# Antibody replacements against a Nostoc hydrolase

An aspartate in a surface loop, gripped by the antibody's CDR-L3, is the landmark of this site on an alpha/beta fold hydrolase from Nostoc. All structures and binding outcomes here are computed, not measured.

Target: MKGCGVAGSLSDYLSYSKCLLSFLEVLDLQQFHLVGHSFGGGIAITLSTLVPEKVRSVILIDSTGIPTPSIPEMIPRRAIEMTAQLFLPRRRLKLVDIPLIFSYNLLFNTKNVIQGLLISLYENINHLLPKIPAPCLLLWSEKDLTTPLSNAQEMAAIIPDSKLITVEEGFHEWGLWYPEKFTSLILDFICQLEQY

Starting antibody Fv: VH: QVQLQESGPGLVKPSETLSLTCAVSGYSISSGYSWGWIRQPPGKGLEWIGSINYVRRTAYNPSLKSRVTISVDTSKNQFSLKLSSVTAADTAVYYCAGTEDGGSPFENWGQGTLVTVSS VL: QSVLTQPPSVSAAPGQKVTISCSGSSSDFEVKYVSWYQQLPGTAPKRLIYDNNKRESGIPDRFSGSKSGTSATLGITGLQTGDEADYYCGTILFLRRTVFGGGTKLEIK

Structure prediction before any mutation:
Amino acid sequence: MKGCGVAGSLSDYLSYSKCLLSFLEVLDLQQFHLVGHSFGGGIAITLSTLVPEKVRSVILIDSTGIPTPSIPEMIPRRAIEMTAQLFLPRRRLKLVDIPLIFSYNLLFNTKNVIQGLLISLYENINHLLPKIPAPCLLLWSEKDLTTPLSNAQEMAAIIPDSKLITVEEGFHEWGLWYPEKFTSLILDFICQLEQY
Amino acid sequence: QVQLQESGPGLVKPSETLSLTCAVSGYSISSGYSWGWIRQPPGKGLEWIGSINYVRRTAYNPSLKSRVTISVDTSKNQFSLKLSSVTAADTAVYYCAGTEDGGSPFENWGQGTLVTVSS
Amino acid sequence: QSVLTQPPSVSAAPGQKVTISCSGSSSDFEVKYVSWYQQLPGTAPKRLIYDNNKRESGIPDRFSGSKSGTSATLGITGLQTGDEADYYCGTILFLRRTVFGGGTKLEIK
């Protein structure tokens, strides 16, 4: 992660968020939008509570933060998702690149990869959701088996100023497969926010 | 117990700026609340004008946004409304109100003040 | 036009029960919490119900609220002549947008 490239143990969402905050302070950013997918969503939630006056909005895309299914349940869910993604129309990615990139990181960034996976599976930051200080857009695939739609519905009920938008297609990584829809939804939200 | 009281001129001429102040007592204006203005034309329903919270984040009714400014004076424990370029359509009872930020709609209301726009 | 729809009026005799509906057409409303306000003639609105079904302190339990999908309901039992008032539903929609229903006049015959 930028700003924290020196080897250190990042063991929870808070430590990642503080690292990112230090980076933002070096850049002298006074106002920003936070966009987080999956693990990055948990970081975005946490960071928004640290500097509420600087956060204009939070956008959570198939986000972690509420632990969901046990490890034995997660393995078959990920296997189903990865297999189903082979059959998506208009596939733009070569799926062989995903295992190669993961293998490179496992060989050379093993501690951080494992820590990020453990945080995503086990740390519950549900108590931070009421404290999100800014408008929060939740973008979720209805077919997400990794972070299911029920987690998004729970988040939407707790976050004070939130809206849940679902997409029918794709899975946990739907934004990679449907980048035009992904971009359009985010830009529409940001434009709507500027009107109020 | 949070208490709110509106103050300001009851008569404003067309094209001028309507200016109201809400004094808050029993609670610090900078402590975790959202503060707002609502109006009610005679014989009509409630219309939200806008809100401001403890971190000075504002939200305004889109139909009024170009004419509305809401601000906070923490030293006086007050917040205010300015509505520019008024017409007879802006004649209404104006309420200030407060609620916990991120909570349900306005819990505590002032008693209201009638503002008439007339030449 | 109000974003939330309420009947313009309802009426009943003392001691009876009435319900007042509040409906929203947006998916945003379906997941938001509704509050209910009583406005006696010449007075400011007073919040009766918040978070769909929670009574404010000091409000008698003959006032109740519920919400299902696109519709919220205020129920009043054991009607008294002092209940004659205008009733508004309200909510906070996405982007901190507060909206109110058009109001319902309760007449006690």
């Amino acid at each position: 992660m930028k700003g924290c490239g020196v080897a250190g143990s990042l063991s929870d969402y808070l430590s990642y968020s503080k690292c990112l905050l230090s980076f933002l302070e070096v850049l002298d950013l006074q106002q920003f939008h936070l966009v987080g997918h999956s693990f990055g969503g948990g970081i975005a939630i946490t960071l928004s509570t640290l500097v509420p006056e600087k956060v204009r909005s939070v956008i959570l895309i198939d986000s972690t933060g509420i632990p969901t299914p046990s490890i034995p349940e997660m393995i078959p869910r990920r296997a189903i998702e990865m297999t189903a993604q082979l059959f998506l129309p208009r596939r733009r990615l070569k799926l062989v690149d995903i295992p190669l990139i993961f293998s490179y990181n496992l060989l050379f960034n093993t501690k951080n990869v494992i820590q990020g996976l453990l945080i995503s599976l086990y740390e519950n930051i549900n108590h931070l959701l009421p404290k999100i200080p800014a408008p929060c857009l939740l973008l979720w695939s209805e077919k997400d088996l990794t972070t299911p739609l029920s987690n998004a519905q729970e988040m939407a009920a707790i976050i004070p100023d939130s809206k849940l938008i679902t997409v029918e297609e794709g899975f946990h990584e739907w934004g990679l497969w449907y980048p035009e829809k992904f971009t359009s939804l985010i830009l529409d939200f940001i434009c709507q926010l500027e009107q109020y | 117990q949070v208490q709110l009281q509106e103050s300001g001129p009851g008569l404003v001429k067309p094209s001028e700026t309507l200016s109201l102040t809400c004094a808050v007592s029993g609670y610090s204006i900078s402590s975790g609340y959202s503060w707002g203005w609502i109006r009610q034309p005679p014989g009509k329903g409630l219309e939200w004008i806008g809100s401001i919270n403890y971190v000075r984040r504002t939200a305004y009714n889109p139909s009024l946004k170009s004419r509305v400014t809401i601000s906070v004076d923490t030293s006086k424990n007050q917040f205010s409304l300015k509505l520019s370029s008024v017409t007879a359509a802006d004649t209404a009872v104006y309420y200030c109100a407060g609620t916990e930020d991120g909570g349900s709609p306005f819990e505590n209301w002032g008693q209201g003040t009638l503002v008439t726009v007339s030449s | 036009q109000s974003v939330l729809t309420q009947p313009p009026s309802v009426s009943a005799a003392p001691g009876q029960k009435v319900t007042i509906s509040c409906s929203g057409s947006s998916s945003d409303f379906e997941v938001k919490y509704v509050s209910w306000y009583q406005q006696l003639p010449g007075t400011a609105p007073k919040r009766l119900i918040y978070d769909n079904n929670k009574r404010e302190s000091g409000i008698p339990d003959r006032f109740s609220g519920s919400k299902s999908g696109t519709s919220a309901t205020l129920g009043i039992t054991g009607l008294q002549t002092g209940d004659e008032a205008d009733y508004y539903c309200g909510t906070i929609l996405f982007l901190r947008r507060t909206v109110f229903g058009g109001g319902t006049k309760l007449e006690i015959k």

H: and L: mark heavy- and light-chain residues, numbered sequentially along each chain; unprefixed residues are the target's. Each mutant is compared with the parent, the best design so far.

## L:Lys32 to Leu

Q: Does L:Lys32 to Leu improve predicted binding, or is it a liability?

A: It is a serious liability, leaving no reliable pose. This CDR-L1 lysine hydrogen-bonds to the Ser162 backbone. Leucine's side chain cannot, which probably explains the loss.

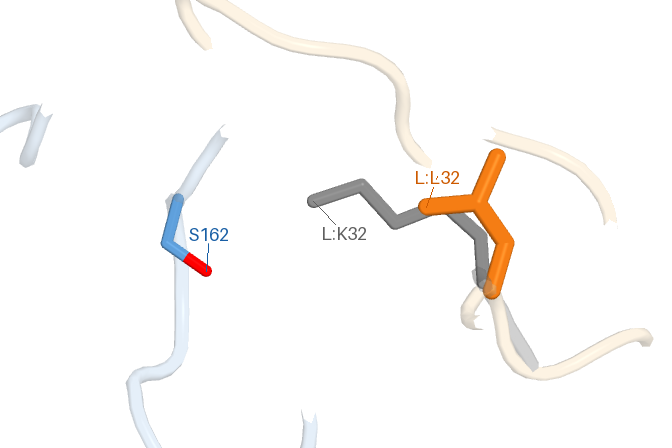
L:Lys32 to Leu beside Ser162, overlaid on the parent's pose, with the old side chain gray, the new one orange and target residues blue. Each close-up shows one of several predicted models, with close polar atoms joined by dashes; only those that persist from model to model count as bonds in the text.

## L:Phe94 to Val, L:Arg96 to Lys

Q: If built, would this double mutant outbind the parent?

A: It is predicted to fall far short, with no dependable placement. In the parent's CDR-L3, L:Phe94 rests against Pro135, Cys136, Asp161, Ser162, Lys163 and Phe189, while L:Arg96 bonds to Asp161 and the Pro133 backbone. Either shorter side chain could be responsible.

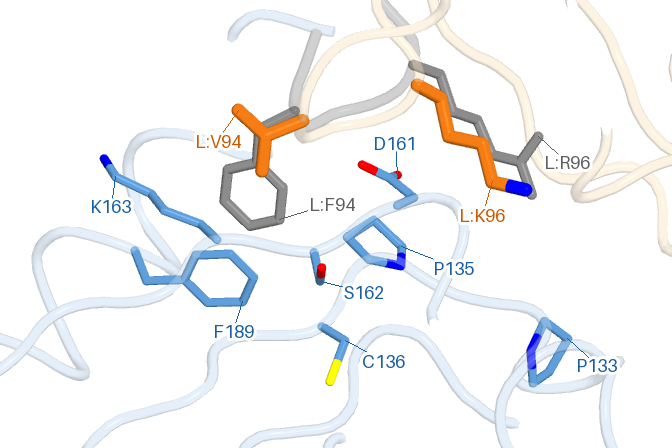
L:Phe94 to Val and L:Arg96 to Lys, with Pro133, Pro135, Asp161 and Phe189.

## H:Arg57 to Ile, L:Phe94 to Thr

Q: How do these replacements change predicted affinity?

A: They lower it sharply, and the pose becomes uncertain. Isoleucine cannot reproduce the hydrogen bonds from CDR-H2's H:Arg57 to the backbone of Pro52, Val55 and Pro133. Threonine removes the L:Phe94 ring, so the blame cannot be divided.

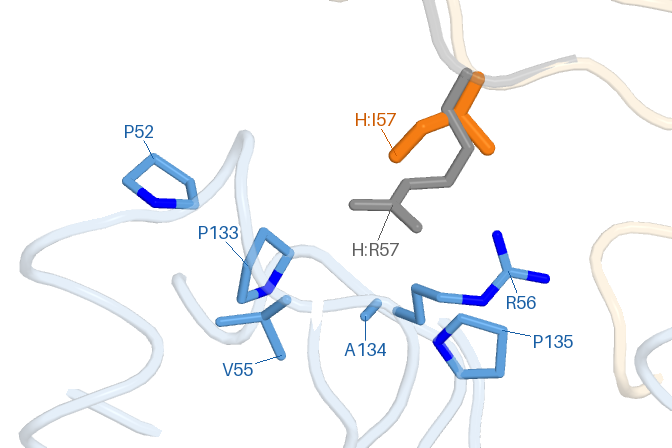
H:Arg57 to Ile near Pro52, Val55 and Pro133, overlaid on the parent's pose.

## L:Phe94 to Trp

Q: Does the L:Phe94 to Trp mutant lose affinity?

A: Yes, predicted affinity falls, and no trustworthy pose emerges. Tryptophan remains aromatic, but may be too bulky for the space by Pro135 and Phe189.

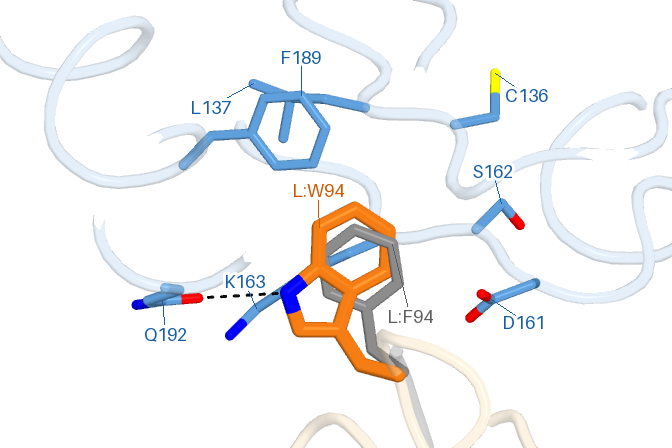
L:Phe94 to Trp, with Cys136, Asp161, Lys163 and Phe189.

## L:Phe94 to Leu

Q: Does L:Phe94 to Leu help modelled binding, or hurt it?

A: It hurts badly, again without a reliable pose. Leucine is hydrophobic but fares worse than tryptophan, suggesting that this patch prefers a flat ring of phenylalanine's size.

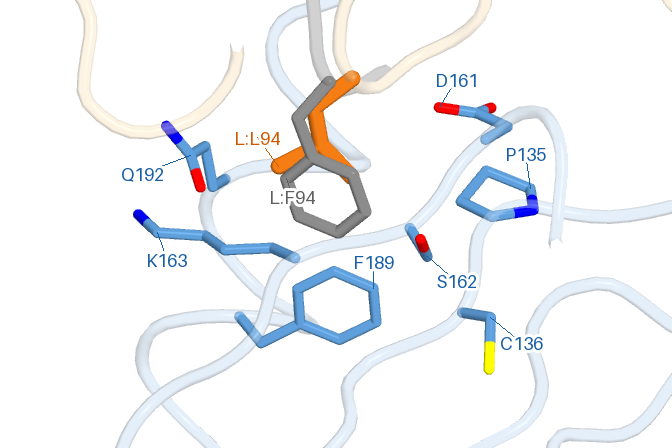
L:Phe94 to Leu, with Pro135, Cys136, Lys163 and Phe189.

## H:Tyr33 to Phe

Q: Would an H:Tyr33 to Phe mutant beat the parent at binding?

A: Yes, it is predicted to, and it becomes the parent. The CDR-H1 tyrosine has no consistent contact, whereas phenylalanine lies against Lys131, Ile132, Pro133 and Pro160. Shedding the hydroxyl may let the ring settle on this largely nonpolar surface.

Nearby, H:Asn53 and H:Tyr54 gain hydrogen bonds to the backbone of Pro133 and Lys131, respectively, and H:Tyr54 meets Pro52. H:Lys65 loses its bond to Tyr196.

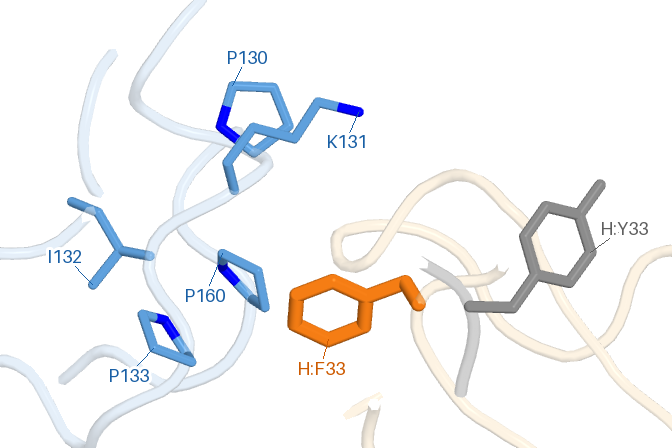
H:Tyr33 to Phe near Lys131, Pro133 and Pro160, with the old binder overlaid on the new pose.

## L:Asp28 to Glu, L:Val31 to Tyr

Q: What does this CDR-L1 pair do to predicted affinity?

A: It raises it, and both replacements carry forward. L:Val31 touches Ala156; tyrosine instead reaches Gln153 and Leu164 and forms a backbone-to-backbone hydrogen bond with Ala157. Position L:28 only grazes Ser162 either way, so tyrosine is the likelier contributor, though neither is tested alone.

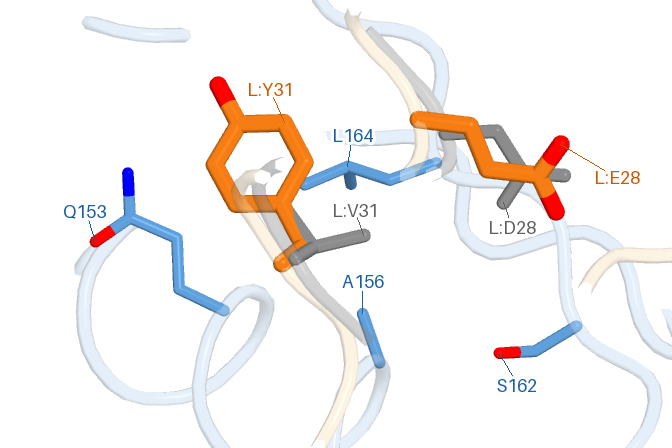
L:Asp28 to Glu and L:Val31 to Tyr, with Gln153, Ala156, Ser162 and Leu164.

## H:Val55 to Arg, H:Arg57 to Ile

Q: Does this CDR-H2 mutant lose affinity?

A: Yes, the predicted loss is large. H:Val55 sits against Pro52 and Pro133, but arginine keeps only Pro52. Isoleucine at H:57 merely brushes Pro133, giving up the hydrogen bonds to the target backbone. H:Tyr54 and L:Lys32 also lose bonds, suggesting a wider disturbance that either replacement could cause.

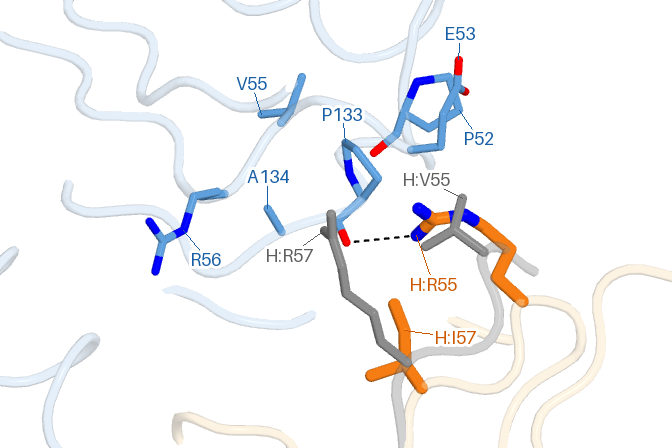
H:Val55 to Arg and H:Arg57 to Ile, with Pro52, Val55 and Pro133 of the target.

## L:Glu30 to Gly, L:Leu95 to Phe

Q: Do these replacements improve predicted binding, or are they a liability?

A: Neither; they are about neutral, and the parent stays. Position L:30 makes no lasting contact in either form. Phenylalanine at L:95 keeps leucine's Tyr196 contact and its backbone's bond to Asp161, adding Gln192 and Leu193. Extra contact brings no evident gain here.

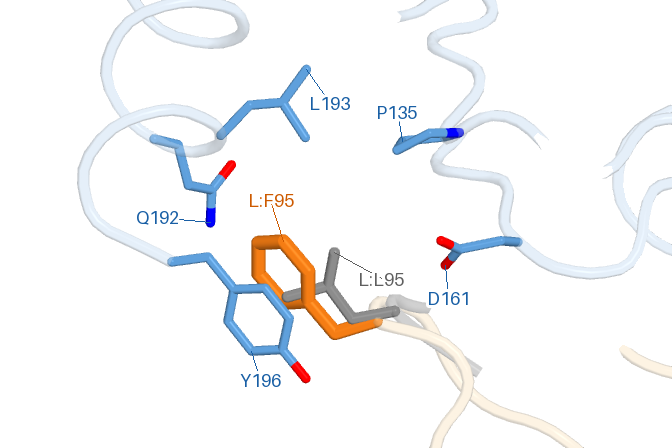
L:Leu95 to Phe, with Asp161, Gln192, Leu193 and Tyr196.

## H:Tyr54 to Trp, L:Tyr31 to Met

Q: Assuming this mutant were made, would it bind better than the parent?

A: Probably not; it is predicted to fall short. Tryptophan touches Lys131 and Pro133 but loses Pro52 and the hydrogen bond to the Lys131 backbone. Methionine keeps Leu164 and the Ala157 bond but loses Gln153. Either loss could matter.

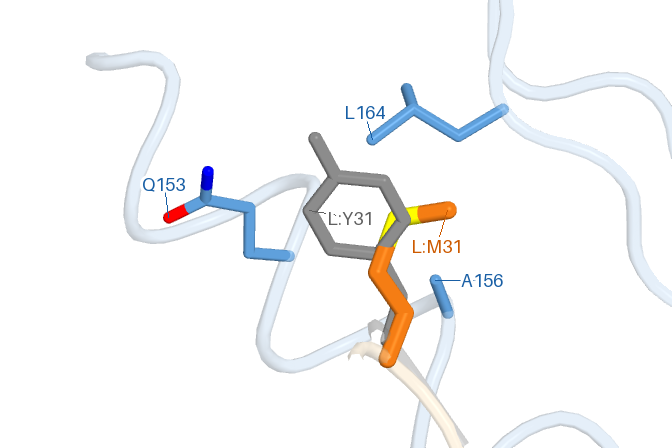
L:Tyr31 to Met, with Gln153, Ala156 and Leu164.

## H:Val55 to Met

Q: How does H:Val55 to Met change predicted affinity?

A: It lowers it greatly, even though L:Arg96 gains a salt bridge with Asp161. Methionine keeps Pro52 but trades Pro133 for Glu53. Arginine here also loses Pro133, so compact valine seems to fit the two prolines better than a long side chain does.

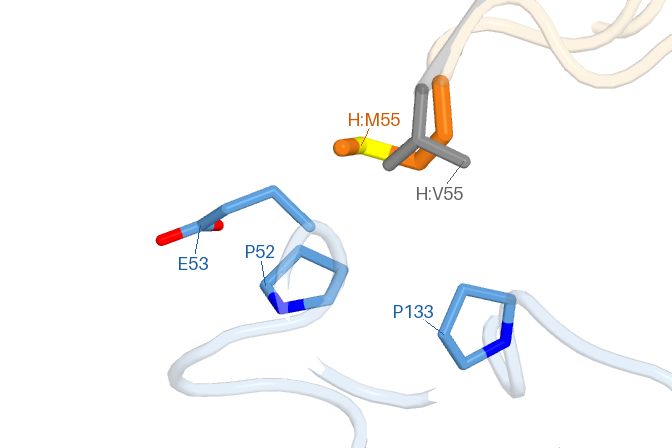
H:Val55 to Met, with Pro52, Glu53 and Pro133.

## H:Gly103 to Ile

Q: Does H:Gly103 to Ile cost affinity?

A: Yes, predicted affinity drops. This CDR-H3 glycine lightly skims Pro130, Ala157, Ile158 and Pro160. Isoleucine presses against Ile158, but L:Tyr31 loses Gln153 and its Ala157 bond, and L:Lys32 loses its bond to Ala156. The added bulk may push CDR-L1 away.

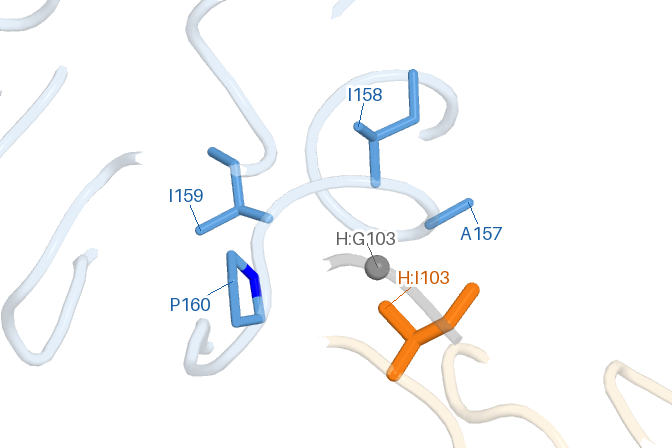
H:Gly103 to Ile, with Ala157, Ile158 and Pro160.

## L:Tyr31 to Asp, L:Phe94 to Ile

Q: Is this pair an asset or a liability for modelled binding?

A: It is a liability. Aspartate, like methionine, keeps Ala157 and Leu164 but misses Gln153. Isoleucine touches the same residues as L:Phe94, so its contacts reveal no defect. Other results at L:94 suggest the missing ring matters, but the effects are not separated.

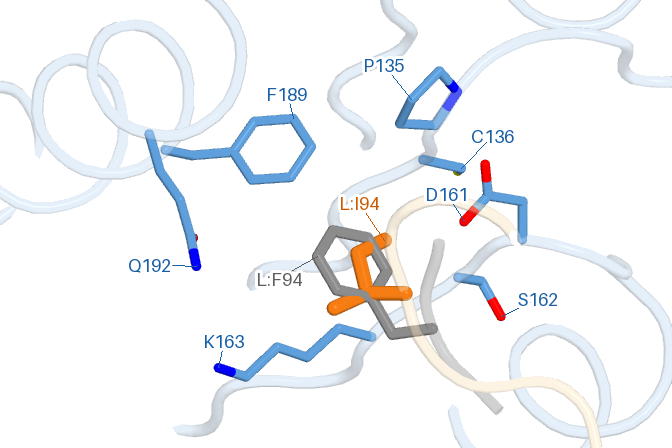
L:Phe94 to Ile, with Pro135, Asp161, Lys163 and Phe189.

## H:Gly103 to Asn

Q: If built, would H:Gly103 to Asn outbind the parent?

A: No, it is predicted to fall far short. Asparagine touches Ile158 and hydrogen-bonds to the Ala157 backbone, so its contacts do not explain the drop. With polar and nonpolar replacements both losing, glycine's small size or flexibility may be what counts.

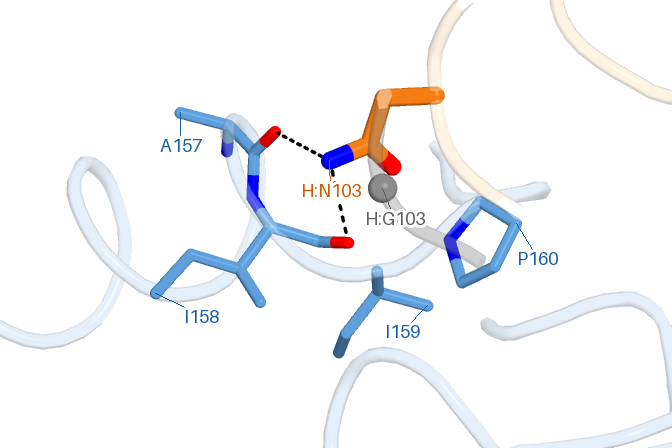
H:Gly103 to Asn, with Ala157, Ile158 and Pro160.

## The best design

The best design carries H:Tyr33 to Phe, L:Asp28 to Glu and L:Val31 to Tyr. It is predicted to bind far better than the start, with moderate confidence in its interface.

Final sequence: VH: QVQLQESGPGLVKPSETLSLTCAVSGYSISSGFSWGWIRQPPGKGLEWIGSINYVRRTAYNPSLKSRVTISVDTSKNQFSLKLSSVTAADTAVYYCAGTEDGGSPFENWGQGTLVTVSS VL: QSVLTQPPSVSAAPGQKVTISCSGSSSEFEYKYVSWYQQLPGTAPKRLIYDNNKRESGIPDRFSGSKSGTSATLGITGLQTGDEADYYCGTILFLRRTVFGGGTKLEIK

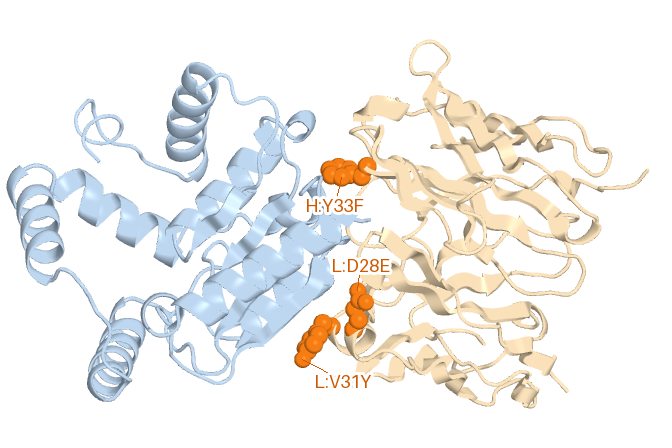
The final complex, with the target pale blue, the binder pale orange and side chains that differ from the start as orange spheres.

## What this target wants

The predictions favor rings against the target's nonpolar surfaces: phenylalanine at L:94 by Pro135 and Phe189, phenylalanine at H:33 by Lys131, and probably tyrosine at L:31 across Gln153 and Leu164. Pro52 and Pro133 suit compact H:Val55, with H:Tyr54 alongside.

They also favor hydrogen-bond donors for the exposed target backbone, notably L:Lys32 at Ala156 and Ser162. H:Arg57 plays a similar role, though it is never replaced alone. The backbone of L:95 and L:96 holds Asp161, and leucine suffices at L:95.

The changes to avoid, on these predictions, are swapping the L:94 ring for a larger or aliphatic group, making L:32 nonpolar, lengthening H:55, and adding a side chain at H:103, even one that makes a new hydrogen bond.